Designing a minibinder against a cyclophilin TM1367-like domain

The surface this binder covers is a patch of strands and loops on a cyclophilin TM1367-like domain-containing protein from a Pseudomonadota bacterium. It mixes aromatic rings and proline with acidic and basic side chains, and the 80-residue binder meets it with its second and third helices. Every structure and change in binding here is computed from modelled interfaces, not measured.

Target sequence: MPTEYLRSSSRPPAKRDLRERAARAEPTSRLVTIQAGKVSIRARLLDTPTADRIWRALPIFSTAELWGQGEVFFETHLESGRERSARVIVEPGVIVYSPDRDVIGIPFGRTPISKAGEIRLWSPSNIWAEALDDVSVFRTVRPGEKVEVRRVESAPRQGR

Starting binder: NAELERSYAEFMAVLAAVKGMPFDPDSKKYKWFMNLSAIAQDQYRDIRENGGTDQEIEDAIQYMEFLAKQGRRMMAEFAQ

This is the structural model for those sequences.
Amino acid sequence: MPTEYLRSSSRPPAKRDLRERAARAEPTSRLVTIQAGKVSIRARLLDTPTADRIWRALPIFSTAELWGQGEVFFETHLESGRERSARVIVEPGVIVYSPDRDVIGIPFGRTPISKAGEIRLWSPSNIWAEALDDVSVFRTVRPGEKVEVRRVESAPRQGR
Amino acid sequence: NAELERSYAEFMAVLAAVKGMPFDPDSKKYKWFMNLSAIAQDQYRDIRENGGTDQEIEDAIQYMEFLAKQGRRMMAEFAQ
């Protein structure tokens, strides 16, 4: 199961940490849609420098490319350095940014360099968002499909 | 495997062409391409010498076709 960050509670986190994550998620989560052609997912941004840079640059328009049968990626015009938390092997549901190519990636299955069913990226990549929908829908994306990443605006709350 | 050998030949031709152009050796895209190309060559060599499963052969074909496309794109952008 879970990677160190995305072990949805599989690590023994501090009790305070779990409450803080729940509190942050509900009223103030930064949400985006990522659409490639006919498919779309929602994602919640993590609290990372890469996530902040992407958020400030939205909307992003690009073109889908495939890495084997297990990852859709697309170029950005952003530059963000590699973060200490960067990973080479990931689980479905993380959304990544590759500093080596300045691309956003959505991994959902094995790549041309995967072994034994792992999802292996071509280089350590920053995890900047968590998918809220099943990323396997991206399996149907064809090269060249238009990509849009957009903020999901929250409705103003009364009395806030 | 005829498709594997065709893919390798096309990839190697593109790699040679990229190496012959005056790309900035410190650019991200060039370093990325050269690093991935080295890994693809190792993968192909391993299959040639030790055999590969159908999946490993298909992975290598997909990888080399991907790199050939990326290299051609890099060269086209450079020539503009």
């Amino acid at each position: 199961m879970p990677t160190e960050y995305l072990r949805s509670s599989s690590r023994p986190p501090a009790k305070r940490d779990l409450r803080e994550r729940a509190a942050r998620a509900e009223p103030t989560s930064r949400l985006v849609t990522i659409q490639a052609g006919k498919v779309s997912i929602r994602a919640r941004l993590l609290d990372t420098p890469t996530a902040d840079r992407i958020w400030r640059a939205l909307p992003i328009f690009s073109t889908a490319e495939l890495w084997g049968q297990g990852e859709v990626f697309f170029e950005t015009h952003l530059e963000s350095g590699r973060e200490r938390s960067a990973r080479v092997i990931v689980e479905p549901g993380v959304i990544v940014y590759s500093p080596d190519r300045d691309v956003i990636g959505i991994p959902f299955g094995r790549t041309p360099i995967s072994k034994a069913g792992e999802i292996r990226l071509w280089s350590p990549s920053n995890i900047w968002a968590e998918a809220l929908d099943d990323v396997s829908v991206f399996r149907t994306v064809r090269p060249g499909e238009k990509v849009e990443v957009r903020r999901v605006e929250s409705a103003p709350r009364q009395g806030r | 495997n005829a498709e594997l050998e065709r893919s390798y030949a096309e990839f190697m031709a593109v790699l040679a062409a990229v190496k012959g152009m005056p790309f900035d050796p410190d650019s991200k895209k060039y370093k990325w391409f050269m690093n991935l190309s080295a890994i693809a060559q190792d993968q192909y060599r391993d299959i040639r010498e030790n055999g590969g499963t159908d999946q490993e052969i298909e992975d290598a074909i997909q990888y080399m076709e991907f790199l050939a496309k990326q290299g051609r794109r890099m060269m086209a952008e450079f020539a503009q």

Each candidate makes a replacement in the binder and is compared with the current lead, which at first is the starting design.

1. Q62, on helix 3, only grazes target G68 and Q69. How does Q62→R change binding? It is predicted to erode it, so the current lead stays. The arginine finds no lasting partner on the target, but so little contact is lost that the cause is unclear.

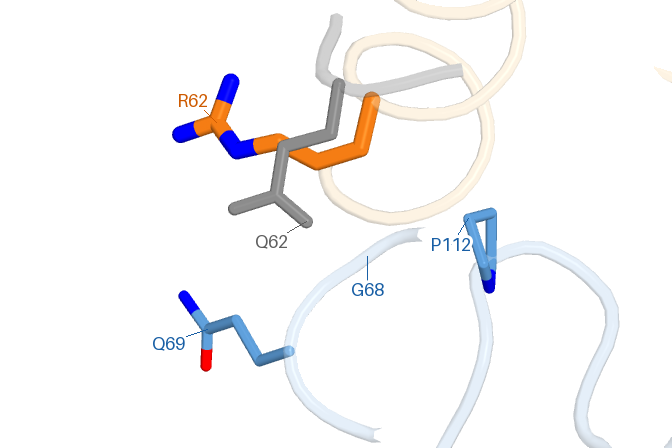
Q62→R near target G68, Q69 and P112, with the old side chain gray, the new one orange and target residues blue. Only one of the repeated predictions is pictured each time, with dashes for its possible hydrogen bonds; the text counts only contacts that most of the models share.

2. F66, on helix 3, rests against target W67 and F73. Is F66→Y likely to hurt the interaction? Yes, the model has it hurting badly. The tyrosine merely brushes target L66 and F73, and binder D59, Y63 and Q70 also lose contacts. The added hydroxyl probably fits poorly among these rings and unsettles the helix's seating.

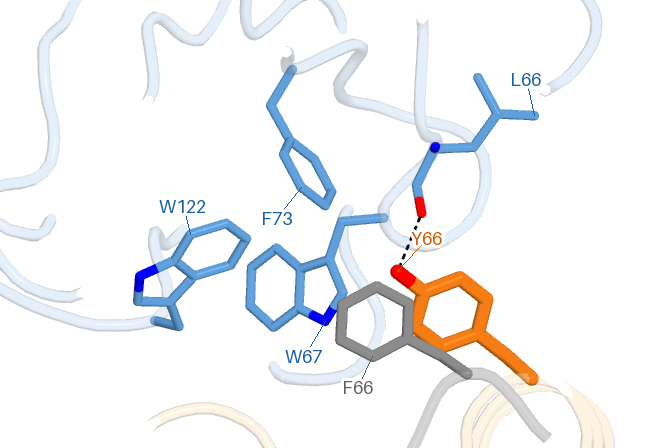
F66→Y with target L66, W67, F73 and W122.

3. Q70, on helix 3, hydrogen-bonds to target E65. Does Q70→F improve complementarity? No, predicted binding worsens sharply. The ring lies against target R101 and cannot make the hydrogen bond. A bulky, nonpolar group seems ill suited to this charged spot.

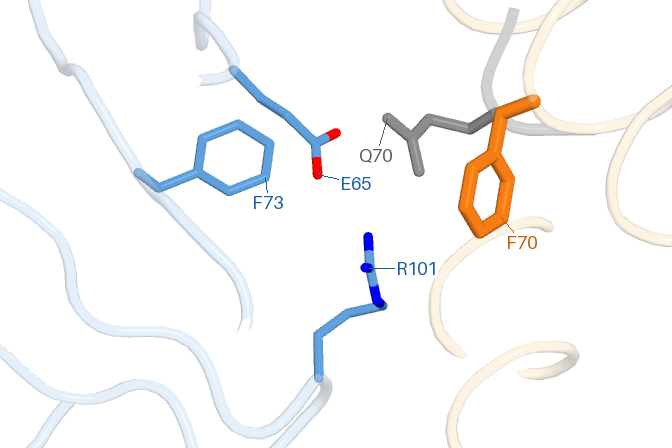
Q70→F with target E65, F73 and R101.

4. D59, on helix 3, forms a salt bridge with target R110 and leans on target P112. Is binding diminished in the D59→F variant? Yes, greatly, by prediction. Phenylalanine still touches both residues, but offers the arginine neither a charge nor a hydrogen-bond acceptor, which likely accounts for the loss.

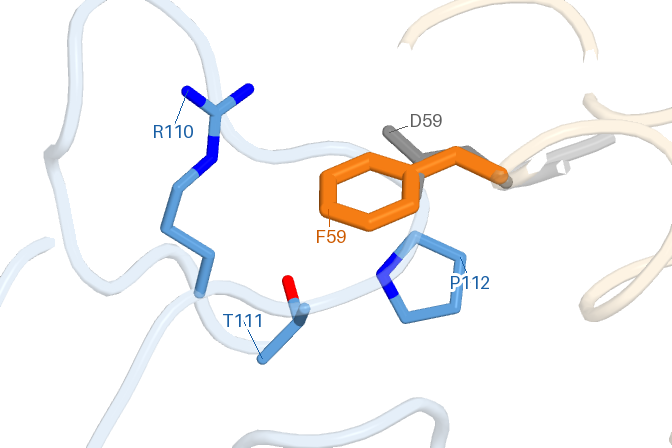
D59→F with target R110, T111 and P112.

5. The current lead thus keeps D59, paired with target R110 and touching P112. What would you expect D59→Q to do to binding strength? In the model it weakens it. Glutamine hydrogen-bonds to target R110 and the backbone of T111, while binder Q55 loses contact with R110. These neutral bonds apparently fall short of the salt bridge plus the packing on proline.

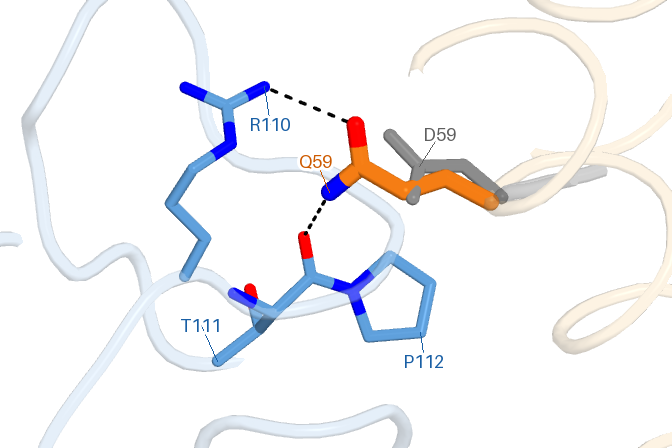
D59→Q beside target R110, T111 and P112.

6. R73, on helix 3, makes a salt bridge with target E65. What does R73→Y do to binding? It boosts predicted binding, and this candidate becomes the current lead. The tyrosine hardly reaches E65, and binder E77 now sits near the like-charged target E75. These contacts do not explain the gain, though they suggest the salt bridge is dispensable.

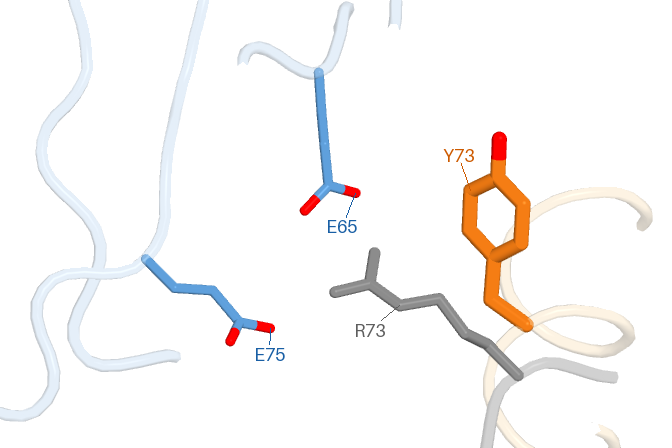
R73→Y with target E65 and E75.

7. Y63, on helix 3, lies against target W67, P112 and I113. Is Y63→A likely to harm the interaction? No, it is predicted to help, and it joins R73→Y in the current lead. Alanine only skims W67 and P112, but binder L36 now reaches target W67, F66 reaches W122, and W32 reaches D100. Binder E77 also draws away from target E75. Removing the large ring may let neighboring side chains settle more closely onto the target.

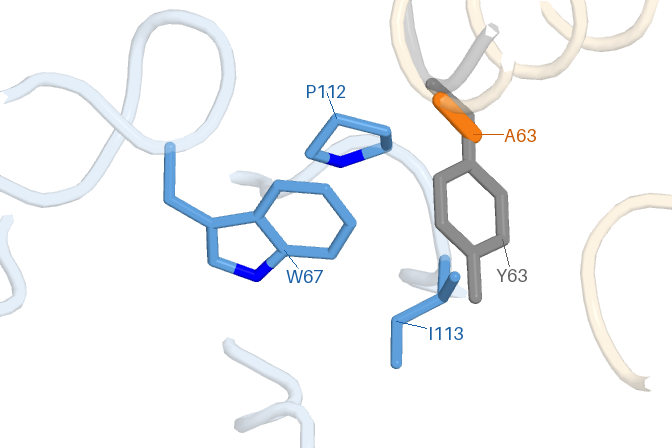
Y63→A with target W67, P112 and I113.

8. A63 makes only light contact with target W67 and P112. Does A63→G give a better fit? No, computed binding is essentially unchanged, and alanine stays. Glycine just grazes P112, while nearby contacts shuffle: binder F66 leaves target W122 and binder Q62 shifts from target P112 to Q69. The methyl group seems to contribute little.

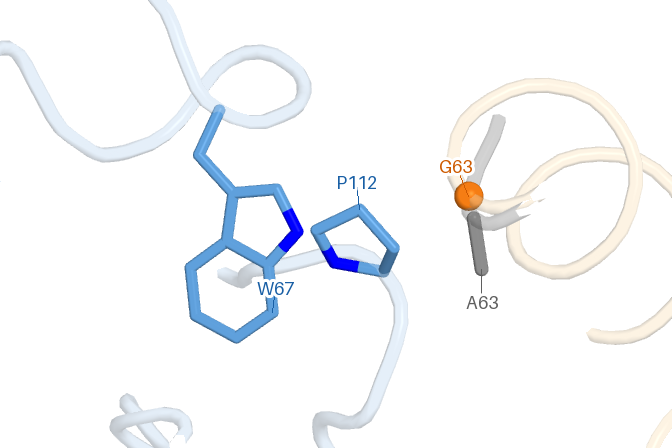
A63→G with target W67 and P112.

9. L36, on helix 2, nestles against target W67 and W122. Is binding reduced in the L36→G variant? Yes, the predicted drop is large. Glycine scarcely touches W122, and binder I39 making contact there does not compensate. The replacement probably leaves a gap beside the tryptophans, and glycine may also loosen the helix.

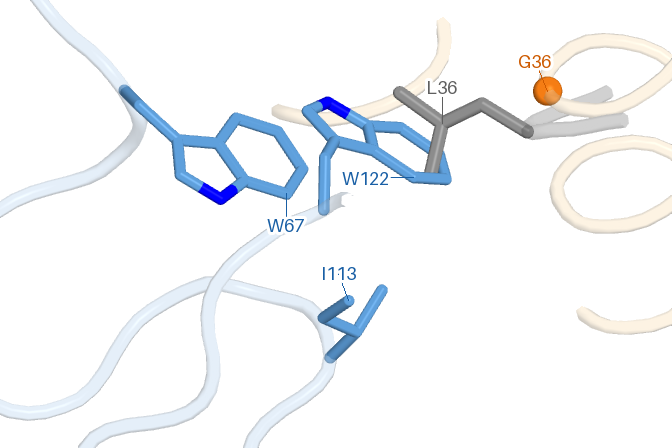
L36→G with target W67, I113 and W122.

10. K28, on helix 2, hydrogen-bonds to the backbone of target P99 and forms a salt bridge with target D102. What should K28→L do to binding, if anything? Next to nothing, the model says, so lysine stays. Leucine brushes target P99 and D100; elsewhere binder L36 gains target I113 and binder Q70 loses its bond to target E65. The lysine's bonds may be worth little because water competes for them.

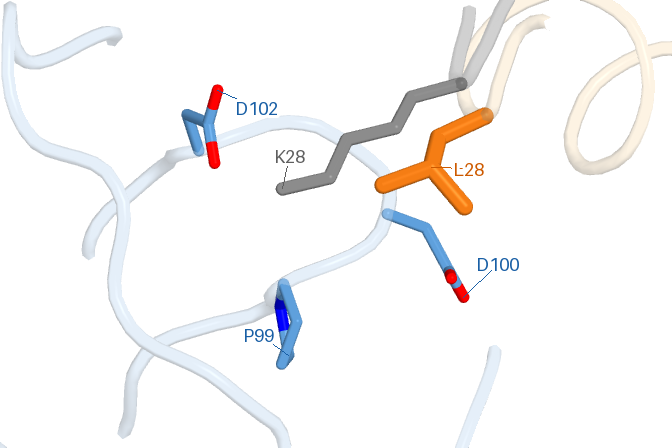
K28→L with target P99, D100 and D102.

11. K28 therefore still links to the target's P99 backbone and D102. How does K28→P affect binding? It leaves predicted binding about as is, and is not kept. Proline rests on target D100, with the same shifts at binder L36 and Q70 that leucine brings. It is probably tolerated because this position lies near the start of the helix, where proline disrupts little.

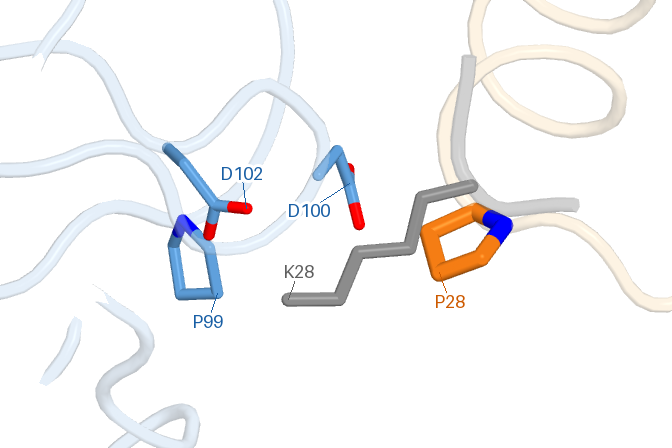
K28→P beside target P99, D100 and D102.

12. K29, on helix 2, lies against target R101, putting like charges close together. Will K29→H hurt the interaction? No, it is expected to stay much the same, and the current lead stands. Histidine keeps the contact with R101, and binder L36 picks up target I113. Easing the repulsion brings no clear benefit, so it may be mild to begin with.

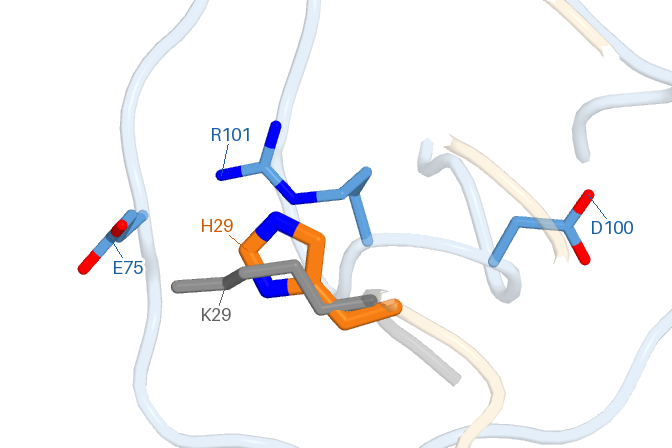
K29→H with target E75, D100 and R101.

13. L36 sits against the rings of target W67 and W122. Does L36→E improve complementarity? No, predicted binding is far worse. The model cannot place this candidate on the target with confidence, so its contacts cannot be read. Pressing a carboxylate against the tryptophans is presumably costly, and like glycine it removes the leucine's hydrophobic cover.

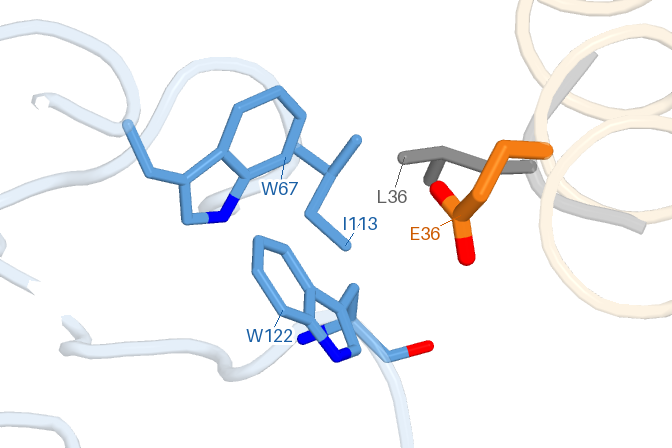
L36→E, laid onto the earlier design's pose, with target W67, I113 and W122.

14. D59 still pairs with target R110 and touches P112. Is binding diminished with D59→Y? No, it is computed to be roughly level, and aspartate stays. Tyrosine hydrogen-bonds to R110 and packs against P112, though binder Q55 loses R110. Doing both jobs may be what separates it from phenylalanine and glutamine, although those were tried on an earlier lead.

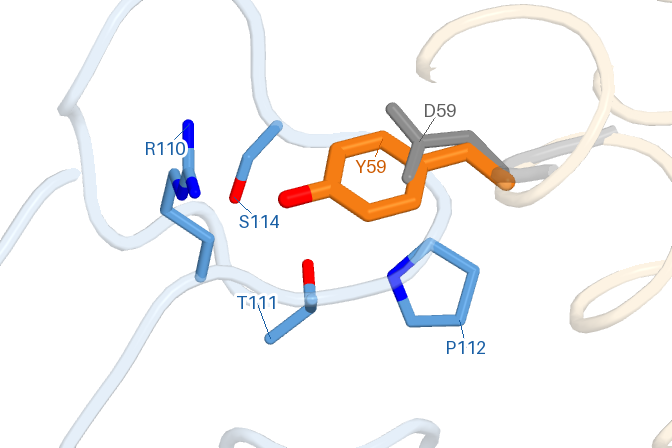
D59→Y with target R110, T111, P112 and S114.

15. D26, in a binder loop, has no persistent contact with the target. What would you expect from D26→K? The prediction is little change, so it is not carried forward. Lysine finds no partner either, though binder K28 gains target D100 and binder L36 gains target I113. The position is probably too far away for charge reversal to matter.

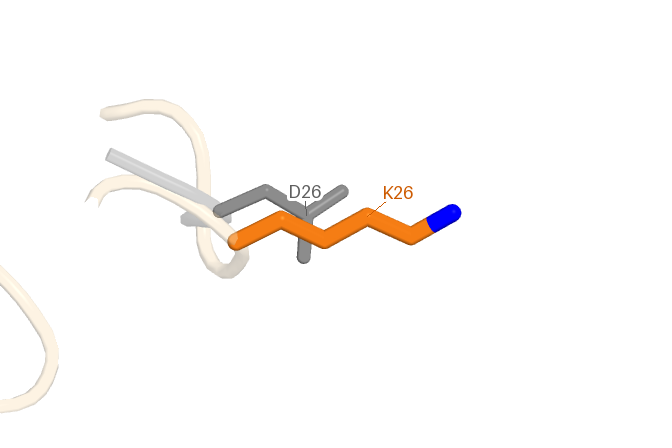
D26→K, with no target residue close enough to be drawn.

16. K28 holds its hydrogen bond to the target's P99 backbone and its salt bridge to D102. How does K28→I alter binding? Hardly at all in the model, and the current lead remains. Isoleucine lies against target D100, and binder L36 and Q70 shift as they do with leucine and proline. The lysine's polar contacts again appear optional.

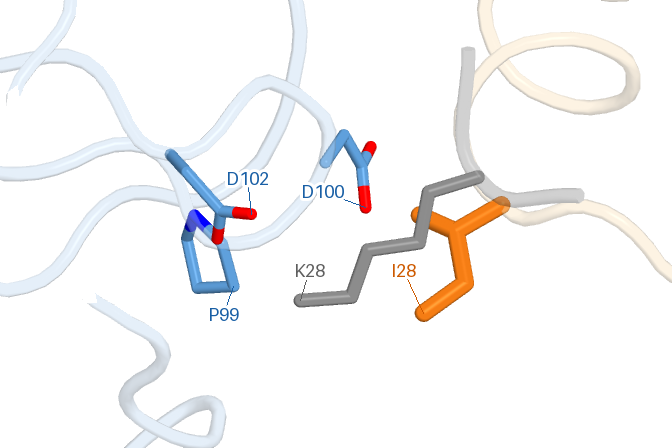
K28→I near target P99, D100 and D102.

17. A63 lightly touches target W67 and P112. Is A63→R likely to hurt the interaction? Yes, it is predicted to, so alanine stays. Arginine only skims target P112 and I113. Binder L36 loses target W67, W32 loses D100, and Q43 loses its hydrogen bond to the P112 backbone. As with tyrosine, a large side chain here seems to keep helix 2 from settling.

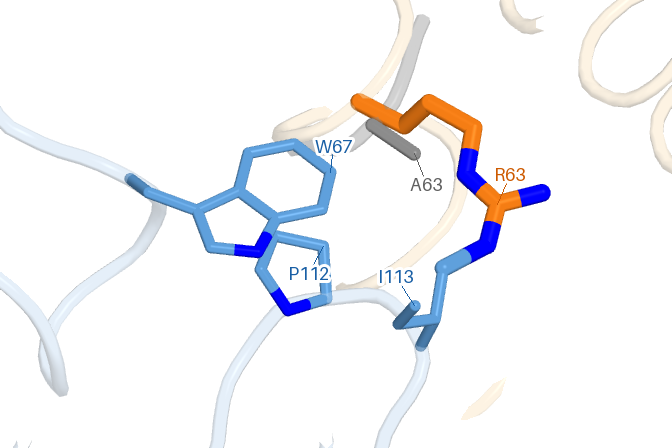
A63→R with target W67, P112 and I113.

18. W32, on helix 2, spreads across target D100, R101 and W122. Does W32→M make the surfaces match better? No, modelled binding falls steeply. Methionine reaches the same residues, but binder K29 loses target R101 and binder Q70 loses target E65. A thin, flexible chain probably cannot replace the broad indole face against an arginine and another tryptophan.

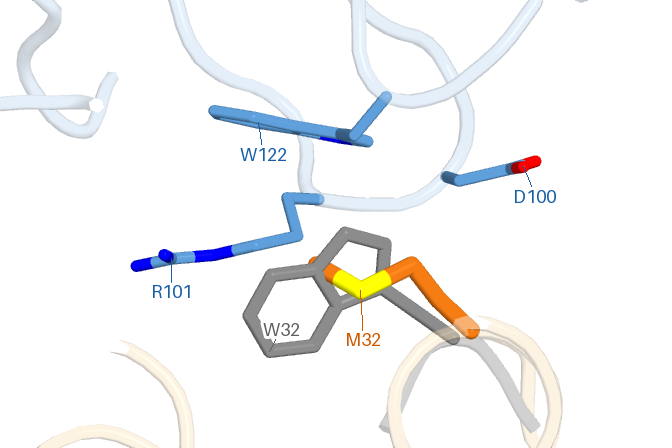
W32→M with target D100, R101 and W122.

19. In the current lead, Q62 rests on target P112. Is binding weaker in the Q62→L variant? No, it is predicted to be about the same, and glutamine stays. Leucine keeps P112 and adds target Q69, while binder K28 gains target D100. The extra contact appears too peripheral to count for much.

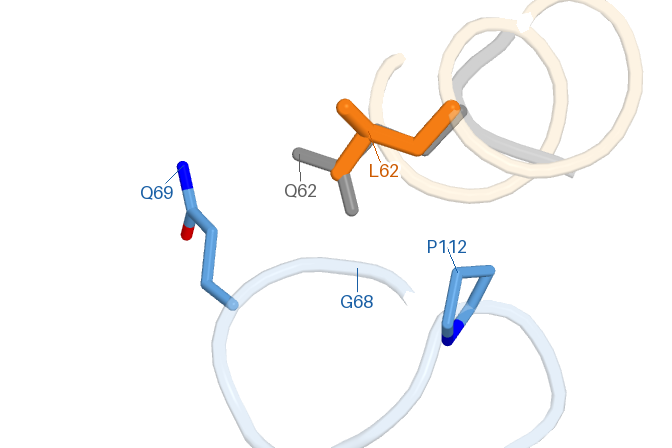
Q62→L with target G68, Q69 and P112.

The best design overall is candidate 7, carrying Y63→A + R73→Y. Its predicted binding is far better than that of the starting design, and its interface is modelled with confidence.

Final binder: NAELERSYAEFMAVLAAVKGMPFDPDSKKYKWFMNLSAIAQDQYRDIRENGGTDQEIEDAIQAMEFLAKQGRYMMAEFAQ

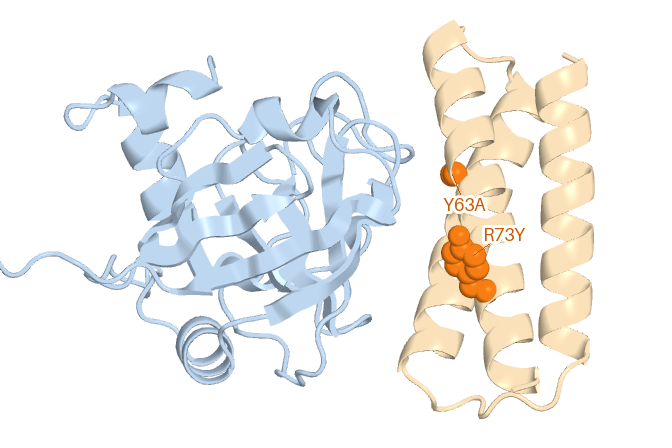
The whole final complex, with the target pale blue, the binder pale orange and the side chains that differ from the start as orange spheres.

What does this target want from a binder? The predictions favor close hydrophobic cover of target W67, F73 and W122, supplied by binder W32, L36 and F66. They favor a broad aromatic at 32, a nonpolar side chain at 36 and a ring without a hydroxyl at 66. Methionine at 32, glycine or glutamate at 36, and tyrosine at 66 all carry large predicted penalties.

Binder position 63 does best when small, as alanine or glycine, probably because that leaves its neighbors room. Position 59 favors a side chain that both bonds to target R110 and packs against P112, as aspartate and tyrosine do. At 70, polar glutamine, which bonds to target E65 and R101 in the final model, is much preferred to phenylalanine. At 73, tyrosine is favored over arginine for reasons the contacts leave open.

Binder positions 26, 28 and 29 accept the replacements tried, and 62 accepts leucine, so a visible salt bridge or an added contact is no guarantee of better predicted binding. The models advise against arginine at 62, bulk at 63, leaving target R110 without a polar partner, and thinning or charging the hydrophobic cover over the target's tryptophans.